The target is the terminase small subunit from Emiliania huxleyi.

Target sequence: MESLETIQAALVADPGNAQQTAHKGEVVTALKARLAEVMAKLENDTDNEEMLTLAADLGEVIENAEK

Starting antibody Fv, its heavy and light chains each numbered sequentially: VH: QVQLVESGGGLVKPGGSLRLSCAASGFTFTFTIMNWVRQAPGKGLEWVGRINPKPRNYTTDHAAPVKGRFAISRDDSENTLYLQMNSLKTEDTAVYYCTTRYLDRSRGRRRSEAVWGQGTMVTVSS VL: DIQMTQSPSSLSASVGDRVTITCRAGQSIPITVNWYQQKPGKAPKLLIYATSKLESGVPSRFSGSGSGTDFTLTISSLQREDFATYYCQQSNKNRSFGGGTKVEIK

Here is the predicted structure of the unmutated complex.
């Protein structure tokens, strides 16, 4: 999957790029699905440090992308 | 300064209601699983319930003794966790704590840490 | 709800002793266990999570082990600051606690 940084840089240079806007939407949707999976694992293993770290990292990336 | 601060405890009669708050600061609240734990005077710890964050649609689970009487909610915009207690009984008398694990990014190694509030006392008595 | 039976309910030991506290789950399911220390008037402090992982800032004299239904907390050389009550907690679904073990230093 193309990196979110690359997509965002292309959109800074060309904010009206519909192809890159759609691609960003697909990447963010995939990140949200992954976050939901991590949170589901945490429901039954609430002290899993790896999953807690991943959830926080994913959440930050998603928030930054949607600004 | 990671912190949880409970408030809203007090004296209430059996059958009454009370709402507890837990204010969070110093960490990213919006992706944490938040828990309520209570401790009756001179007794052990008892898990009360939890609330999942938004990616899990704020779903909740409660311990059997409080199911149907207590409701857990959160306001991510205020970094605040709530416990609504209804139909209170004398056996609900306890110190109520909120607690979670959060990601501590300050160490270069991203490591989760536990945090507990100081507790707020709820007394249910006629 | 899975019941957690903790033993002993209290013990006395000297500084330097090896102390072992046990916790038994009422059902054999794949669970992990947390261990907490609580001193009078204070909130609990997490020592061990996921059965055997040491929480940050906790001295290495604390260790946890176990599987299935039987779990242990070990203090390899008891110190004066270890006077406290200890609780196990299942880290799955209903997160129930054991009844606690009060450790008194002679």
């Amino acid at each position: 999957m193309e990196s979110l940084e690359t997509i965002q840089a292309a959109l800074v240079a060309d904010p009206g790029n519909a192809q890159q806007t759609a691609h960003k939407g697909e990447v963010v949707t995939a990140l949200k699905a992954r976050l939901a999976e991590v949170m589901a694992k945490l429901e039954n293993d609430t002290d899993n440090e790896e999953m807690l770290t991943l959830a926080a990292d994913l959440g930050e990336v998603i928030e930054n992308a949607e600004k | 300064q990671v912190q949880l601060v409970e408030s809203g405890g007090g004296l209430v009669k059996p059958g009454g209601s009370l709402r507890l708050s837990c204010a969070a600061s110093g960490f990213t609240f919006t992706f944490t699983i938040m828990n309520w734990v209570r401790q009756a005077p001179g007794k052990g710890l008892e898990w009360v319930g939890r609330i999942n964050p938004k990616p899990r649609n704020y779903t909740t689970d409660h311990a059997a003794p409080v199911k149907g009487r207590f409701a857990i909610s959160r306001d991510d915009s205020e970094n605040t966790l709530y416990l609504q207690m209804n139909s209170l009984k004398t056996e609900d008398t306890a110190v109520y704590y909120c607690t979670t694990r959060y990601l501590d990014r300050s160490r270069g190694r991203r490591r989760s840490e536990a945090v507990w509030g100081q507790g707020t006392m709820v007394t249910v008595s006629s | 709800d899975i019941q957690m039976t903790q033993s002993p309910s209290s013990l006395s030991a000297s500084v330097g002793d090896r102390v072992t506290i046990t916790c038994r789950a009422g059902q054999s399911i794949p669970i992990t266990v947390n261990w907490y220390q609580q001193k009078p008037g204070k909130a609990p402090k997490l020592l061990i999570y996921a059965t055997s992982k040491l929480e940050s800032g906790v001295p290495s004299r604390f260790s946890g082990s176990g599987s299935g239904t039987d779990f242990t907390l070990t203090i390899s050389s008891l110190q004066r600051e270890d006077f406290a009550t200890y609780y196990c907690q299942q880290s799955n679904k209903n997160r129930s606690f054991g009844g606690g073990t009060k450790v008194e230093i002679k």

Every structure and binding outcome here is a computed prediction, and none has been measured.

The first candidate carries heavy F31L and light N92Y. Heavy F31 rests against target L35, G59 and E63, while light N92 grazes target N44. Would you expect these mutations to destabilise the complex?

Result: No, predicted stability stays about the same. Light Y92 leans on target N44, but heavy L31 only skims the helices. A gain may offset a loss, and the starting design remains the running best.

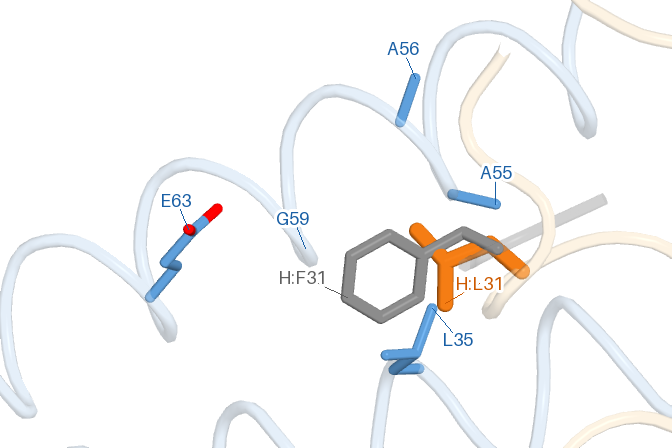
Heavy F31L near target L35, G59 and E63, with the old side chain gray, the new one orange and target residues blue. These views use one predicted model apiece and draw its polar contacts as dashes; some don't hold up in repeat predictions, and the text doesn't count them.

Next come heavy R50I and R110Q. Heavy R50 brushes target E43 and T46, and heavy R110 forms a salt bridge with target D57. Do the mutations make the binder stickier?

Result: No, it is predicted to be about equally sticky, and neither is kept. Heavy Q110 loses the bridge, while heavy I50 settles against target E43. That bridge may be dispensable, or the new packing may compensate.

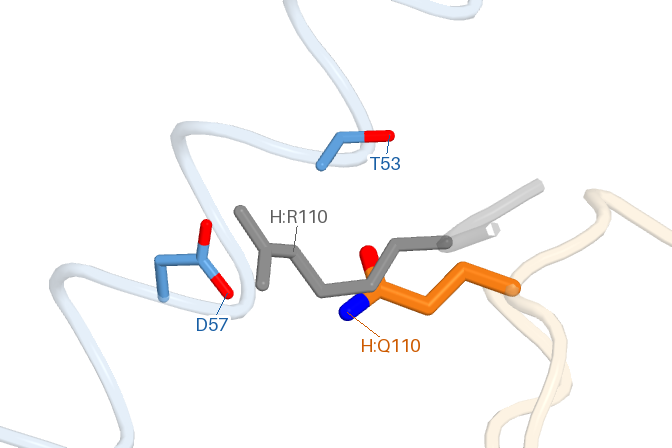
Heavy R110Q beside target T53 and D57.

Heavy R101 pairs with target D47 and lies against target L52, whereas light N92 has little contact. What's the verdict on heavy R101G with light N92S?

Result: Unfavourable, with weaker predicted binding, so both are dropped. The complex cannot be placed reliably. Glycine offers neither charge nor a side chain for packing, making it the likelier cause.

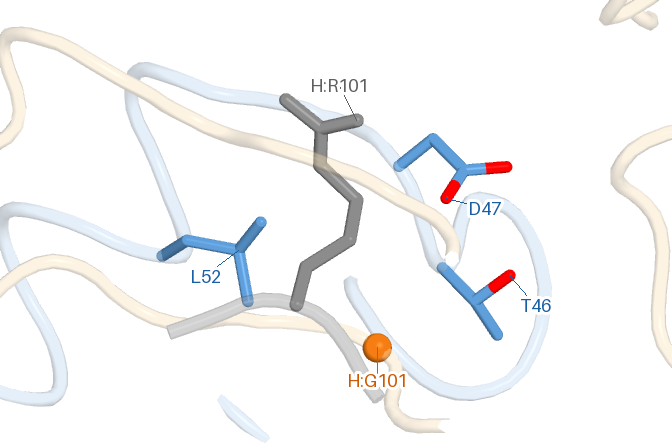
Heavy R101G laid onto the earlier design's pose, near target T46, D47 and L52.

Heavy P55 touches target L35, and heavy R56 lies across target M39 and A40 while pairing with E43. Would you expect heavy P55R and R56K to destabilise the complex?

Result: Yes, it is likely destabilised, and the running best stands. No dependable binding arrangement emerges. Arginine may suit the nonpolar patch poorly, or lysine may not reproduce the flat, branched tip of heavy R56.

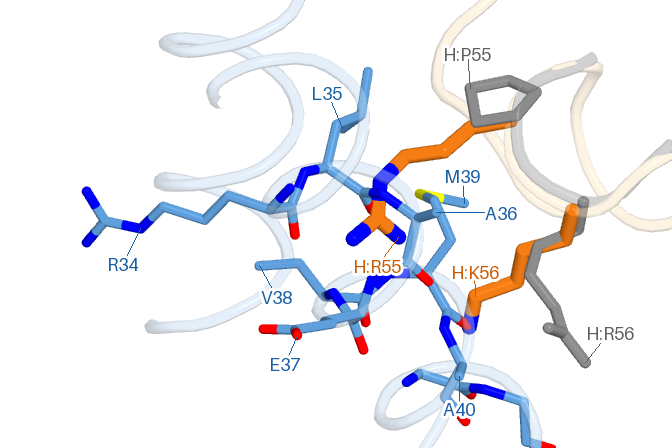
Heavy P55R and R56K laid onto the earlier design's pose, near target L35, M39, A40 and E43.

Another candidate combines heavy P55V and L103F. The proline contacts target L35, and the leucine covers target T53 and A56. Does this pair make the binder stickier?

Result: Yes, it is predicted to be stickier and becomes the running best. Heavy V55 reaches target A36 as well as L35, and heavy F103 keeps the leucine's partners. Broader nonpolar contact plausibly helps, though either mutation could be responsible.

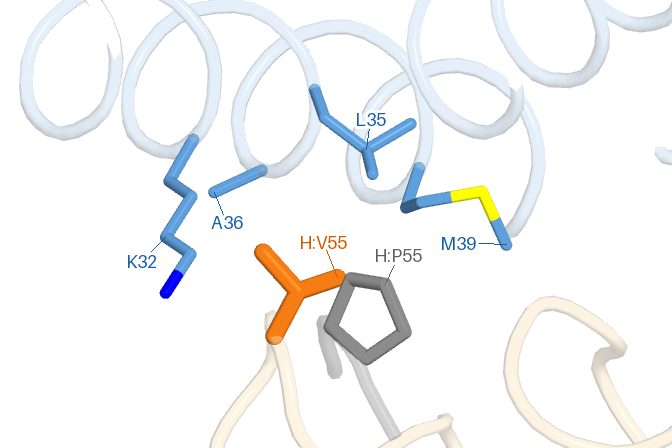
Heavy P55V beside target K32, L35, A36 and M39.

Heavy F31 lies along the target's helices, including G59, and heavy R105 makes salt bridges to target D57 and E60. What's the verdict on heavy F31H with R105L?

Result: Unfavourable. Predicted binding weakens, and neither is retained. The binder's position becomes uncertain. Histidine is more polar than phenylalanine, and leucine cannot pair with acids, so both could contribute.

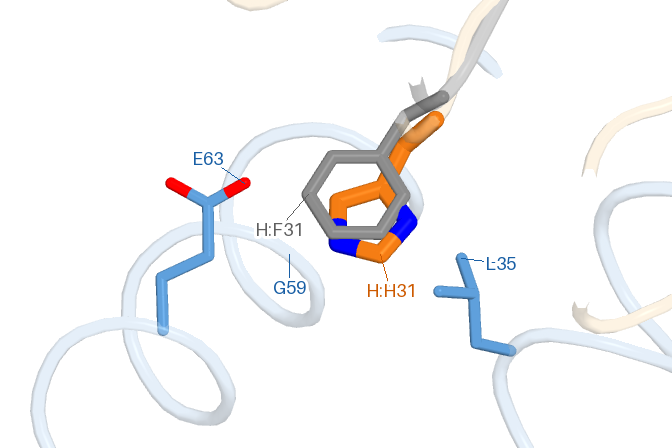
Heavy F31H near target L35, G59 and E63.

Now consider heavy S112I and light K93R. The serine sits against target L52, and the lysine just reaches target E43 and N44. Would you expect the complex to be destabilised?

Result: No, it is likely stabilised, and this is the new running best. Heavy I112 presents a larger hydrophobic surface to target L52. Light R93 gains a salt bridge and a backbone hydrogen bond with target E43, and light K53 now pairs with target E49. Both packing and charge pairing may help.

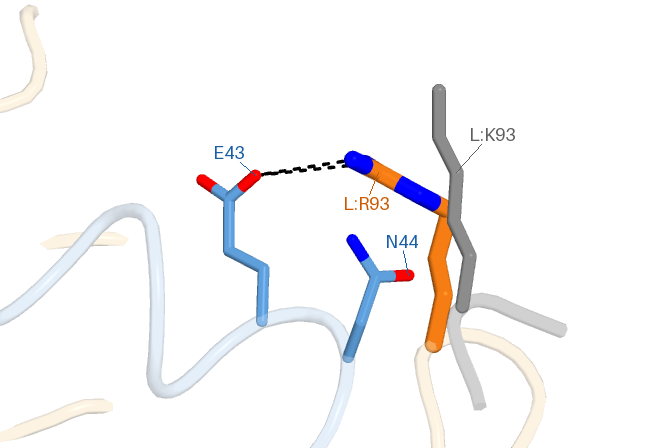
Light K93R beside target E43 and N44.

Heavy P53 rests on target M39, and heavy F103 on target T53 and A56. Do heavy P53N and F103L, which restores the original leucine, make the binder stickier?

Result: Yes, stickier in the prediction, and both carry forward into the running best. Each keeps its partners, but neighbouring heavy N52 gains a hydrogen bond to the backbone of target M39, and heavy I33 meets target L42. Removing proline may let the loop settle more closely, though its effect is not isolated.

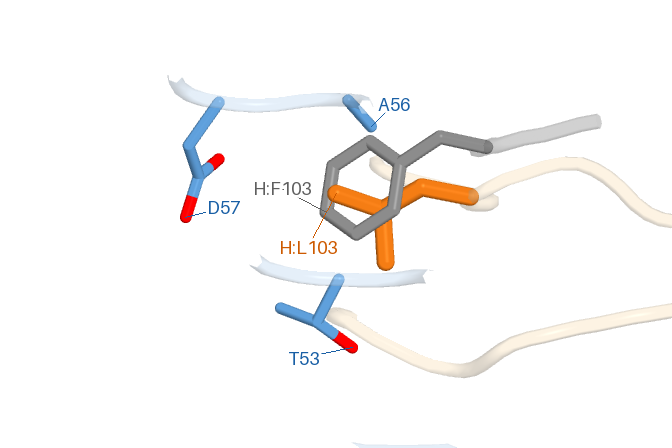
Heavy F103L beside target T53, A56 and D57.

Heavy T59 is at the fringe of target E43, and heavy L103 covers target T53 and A56. What's the verdict on heavy T59R with L103H?

Result: Unfavourable, with weaker binding predicted, so the running best is unchanged. Heavy R59 adds a salt bridge to target E43, and heavy H103 keeps the same neighbours. The contacts don't explain the decline, although a polar ring may be a poor cover for those methyl groups.

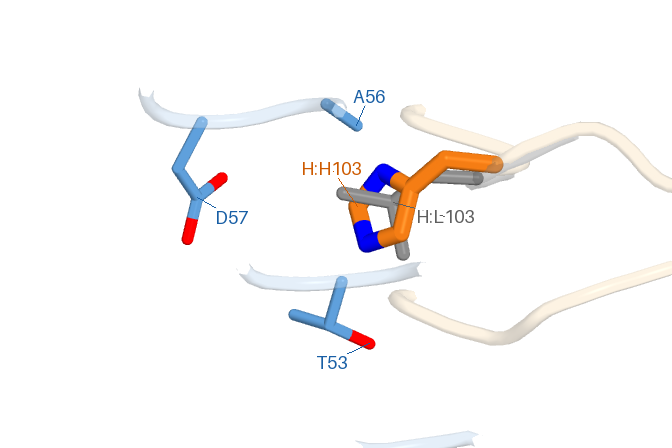
Heavy L103H beside target T53, A56 and D57.

Heavy N52 lies against target M39 and hydrogen-bonds to its backbone and to target E43. Heavy L103 still sits on target T53 and A56. Would you expect heavy N52L and L103Y to destabilise the complex?

Result: Yes, the predicted destabilisation is large, and both are discarded. Heavy L52 touches target E43 but cannot make the side-chain hydrogen bonds. Heavy Y103 keeps its partners, while heavy R110 loses its bridge to target D57. Since phenylalanine was accommodated at heavy 103, the lost hydrogen bonds or tyrosine's hydroxyl seem likelier causes than ring size.

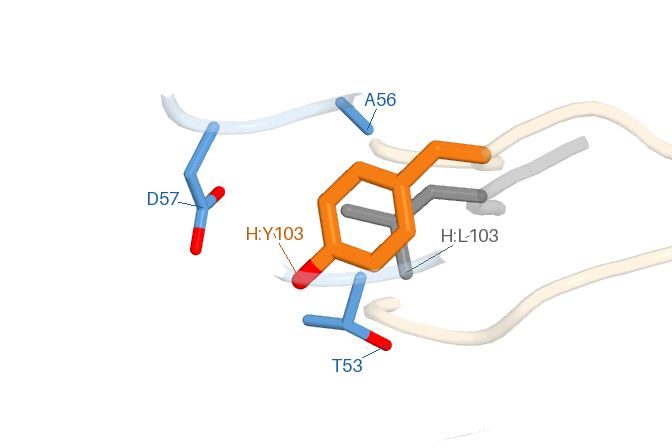
Heavy L103Y beside target T53, A56 and D57.

Heavy R56 stretches over target A36, M39 and A40 to pair with E43. Light R95 hydrogen-bonds to target T46 and pairs with D47. Do heavy R56T and light R95P make the binder stickier?

Result: No, it is predicted to be less sticky, and neither is kept. Heavy T56 reaches only target M39, and light P95 has no lasting contact. Giving up both packing and charge pairing probably explains the drop.

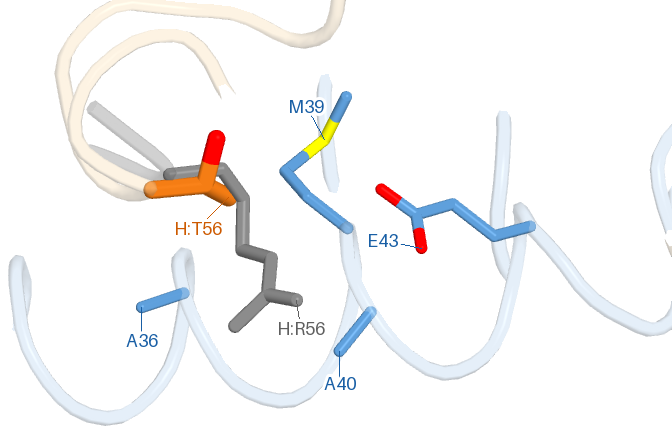
Heavy R56T near target A36, M39, A40 and E43.

Neither heavy R107 nor light N94 touches the target consistently. What's the verdict on heavy R107G with light N94L?

Result: Neutral. Predicted binding is essentially unchanged, and the running best stays. The replacements also remain clear of the target, which suggests that a positive charge adds little here without a partner.

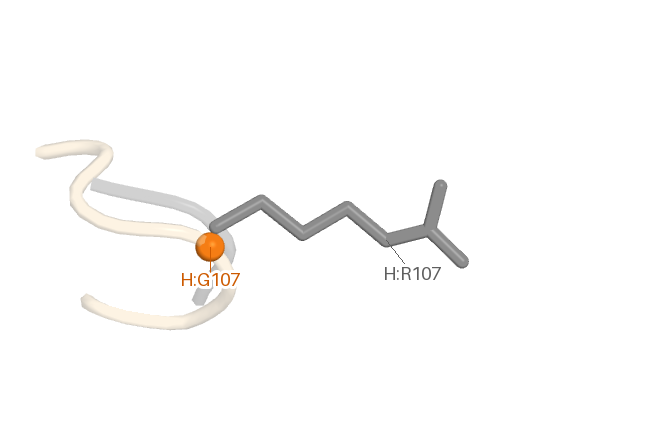
Heavy R107G, with no target residue close enough to be drawn.

Heavy V55 contacts target L35 and A36. Light S91 hydrogen-bonds through its backbone to target T46 and rests against D47. Would you expect heavy V55I and light S91G to destabilise the complex?

Result: No, predicted stability is about the same, and the pair is not adopted. Heavy I55 extends to target K32. Light G91 loses contact with target D47 but keeps a backbone bond to T46, which needs no side chain. Both seem to preserve what matters.

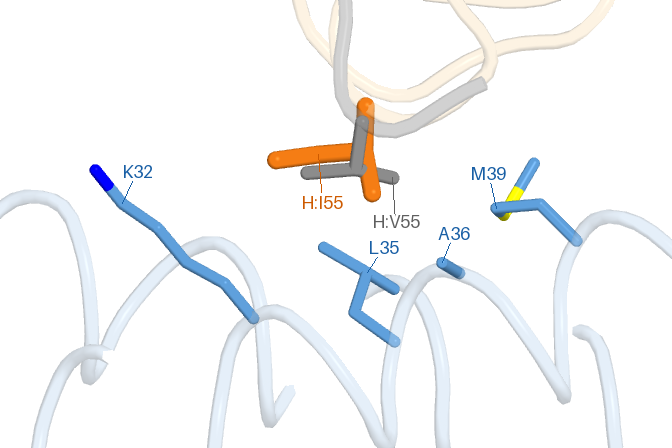
Heavy V55I beside target K32, L35, A36 and M39.

Light Y49 hydrogen-bonds to target E49, while light R95 engages target T46 and D47. Do light Y49M and R95T make the binder stickier?

Result: No, about equally sticky in the prediction, so the running best holds. Light M49 lies against target D47 and E49, and light T95 loses steady contact. Unless methionine compensates, light R95 appears dispensable, which points to heavy R56T in the earlier decline.

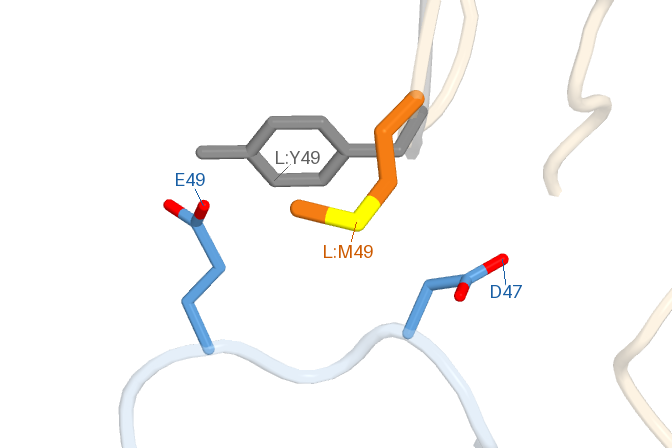
Light Y49M beside target D47 and E49.

Heavy R101 bridges to target D47 and contacts L52, and heavy L103 covers target T53 and A56. What's the verdict on heavy R101E with L103V?

Result: Strongly unfavourable, with much weaker predicted binding, and both are rejected. No trustworthy placement is found. Glutamate would face the like charge of target D47, a likely source of repulsion, and the shorter valine may cover less of the helix.

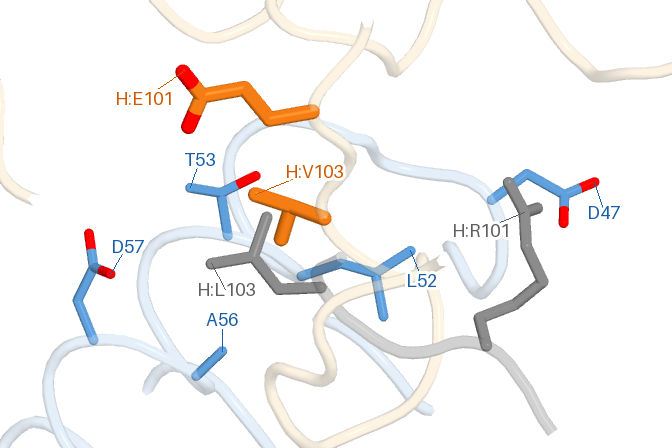
Heavy R101E and L103V near target D47, L52, T53, A56 and D57.

Heavy F31 rests on target G59 and E63, and heavy I33 nestles against target M39 and L42. Would you expect heavy F31T and I33Y to destabilise the complex?

Result: Yes, it is likely destabilised by a large margin, and neither is kept. Heavy T31 retains only target G59, heavy Y33 hardly reaches target M39, and heavy N52 loses its bond to that residue's backbone. Threonine may be too small and tyrosine too bulky for a close fit.

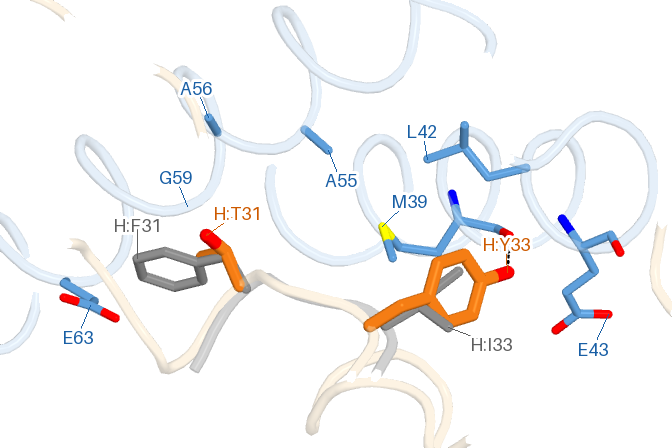
Heavy F31T and I33Y near target M39, L42, G59 and E63.

Heavy N52 contacts target M39 and hydrogen-bonds to its backbone and to E43. Heavy R105 pairs with target D57 and E60. Do heavy N52Q and R105Q make the binder stickier?

Result: No, it is predicted to be less sticky, leaving the running best in place. Heavy Q52 preserves the hydrogen bonds but loses the packing, and heavy Q105 merely brushes target E60. The missing salt bridges are a plausible cause, and the longer amide may also fit less snugly.

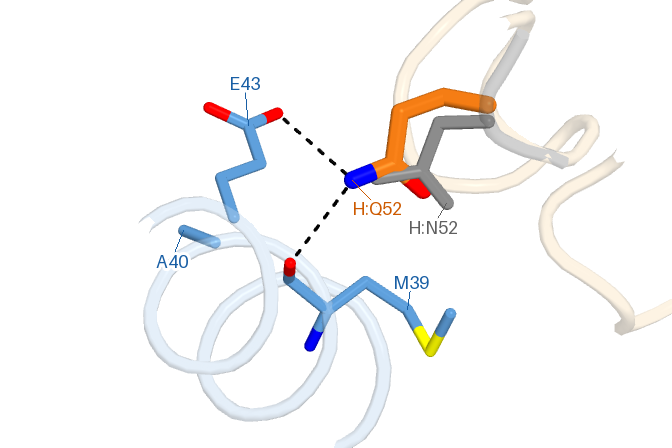
Heavy N52Q beside target M39, A40 and E43.

Target E43 takes a hydrogen bond from heavy N52 and a salt bridge from light R93, which also hydrogen-bonds to target N44. What's the verdict on heavy N52E with light R93K?

Result: Unfavourable, with weaker predicted binding, so both are dropped. Light K93 maintains the salt bridge, though not the bond to target N44. Heavy E52 loses its hydrogen bonds and puts a negative charge beside target E43, making it the stronger suspect.

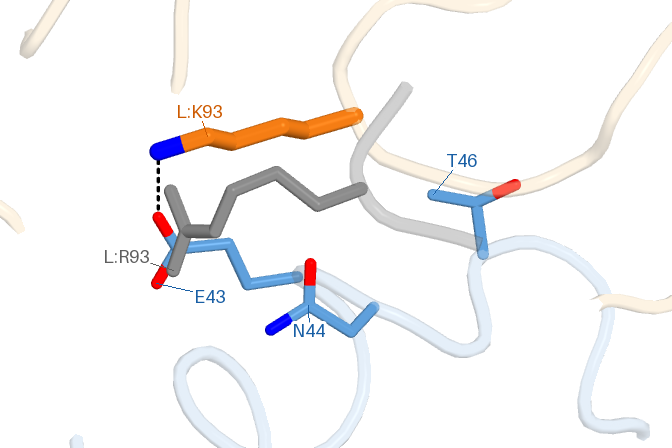
Light R93K beside target E43, N44 and T46.

The overall best carries heavy P53N, P55V and S112I and light K93R, with heavy 103 back at leucine. It is predicted to bind far better than the start, with moderate confidence in the modelled interface.

Final sequence: VH: QVQLVESGGGLVKPGGSLRLSCAASGFTFTFTIMNWVRQAPGKGLEWVGRINNKVRNYTTDHAAPVKGRFAISRDDSENTLYLQMNSLKTEDTAVYYCTTRYLDRSRGRRRIEAVWGQGTMVTVSS VL: DIQMTQSPSSLSASVGDRVTITCRAGQSIPITVNWYQQKPGKAPKLLIYATSKLESGVPSRFSGSGSGTDFTLTISSLQREDFATYYCQQSNRNRSFGGGTKVEIK

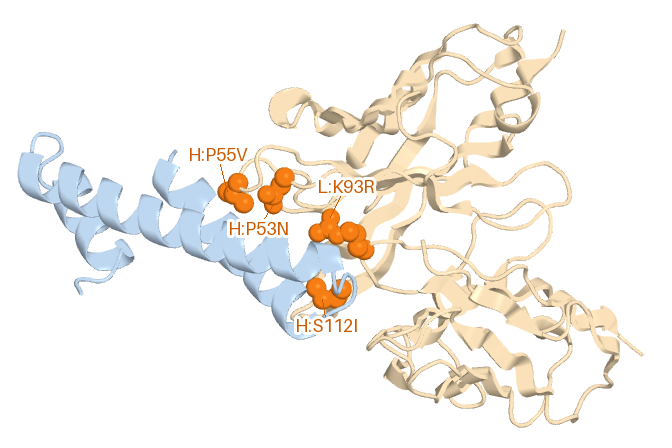
The whole final complex, with the target pale blue, the binder pale orange and side chains that differ from the start as orange spheres.

For this target, the predictions favor hydrophobic side chains on the helices and positive charges placed at particular acids. Because mutations came in pairs, each preference is an inference.

The favored packing puts heavy F31 over target G59 and E63, heavy I33 on target M39 and L42, and valine or isoleucine at heavy 55 on target L35 and A36. Leucine, or possibly phenylalanine, at heavy 103 covers target T53 and A56, and heavy I112 meets target L52.

Arginine is favored at heavy 56 and light 93 for target E43, at heavy 101 for target D47, and at heavy 105 for target D57 and E60. Heavy N52, alongside heavy N53, supplies a compact amide that bonds to target E43 and the M39 backbone. Heavy R107 and R110 and light R95 appear more replaceable.

The predictions argue against acids facing target E43 or D47, polar replacements at heavy 31 or 103, a bulky ring at heavy 33, and giving up heavy N52 or the arginines at heavy 56, 101 and 105.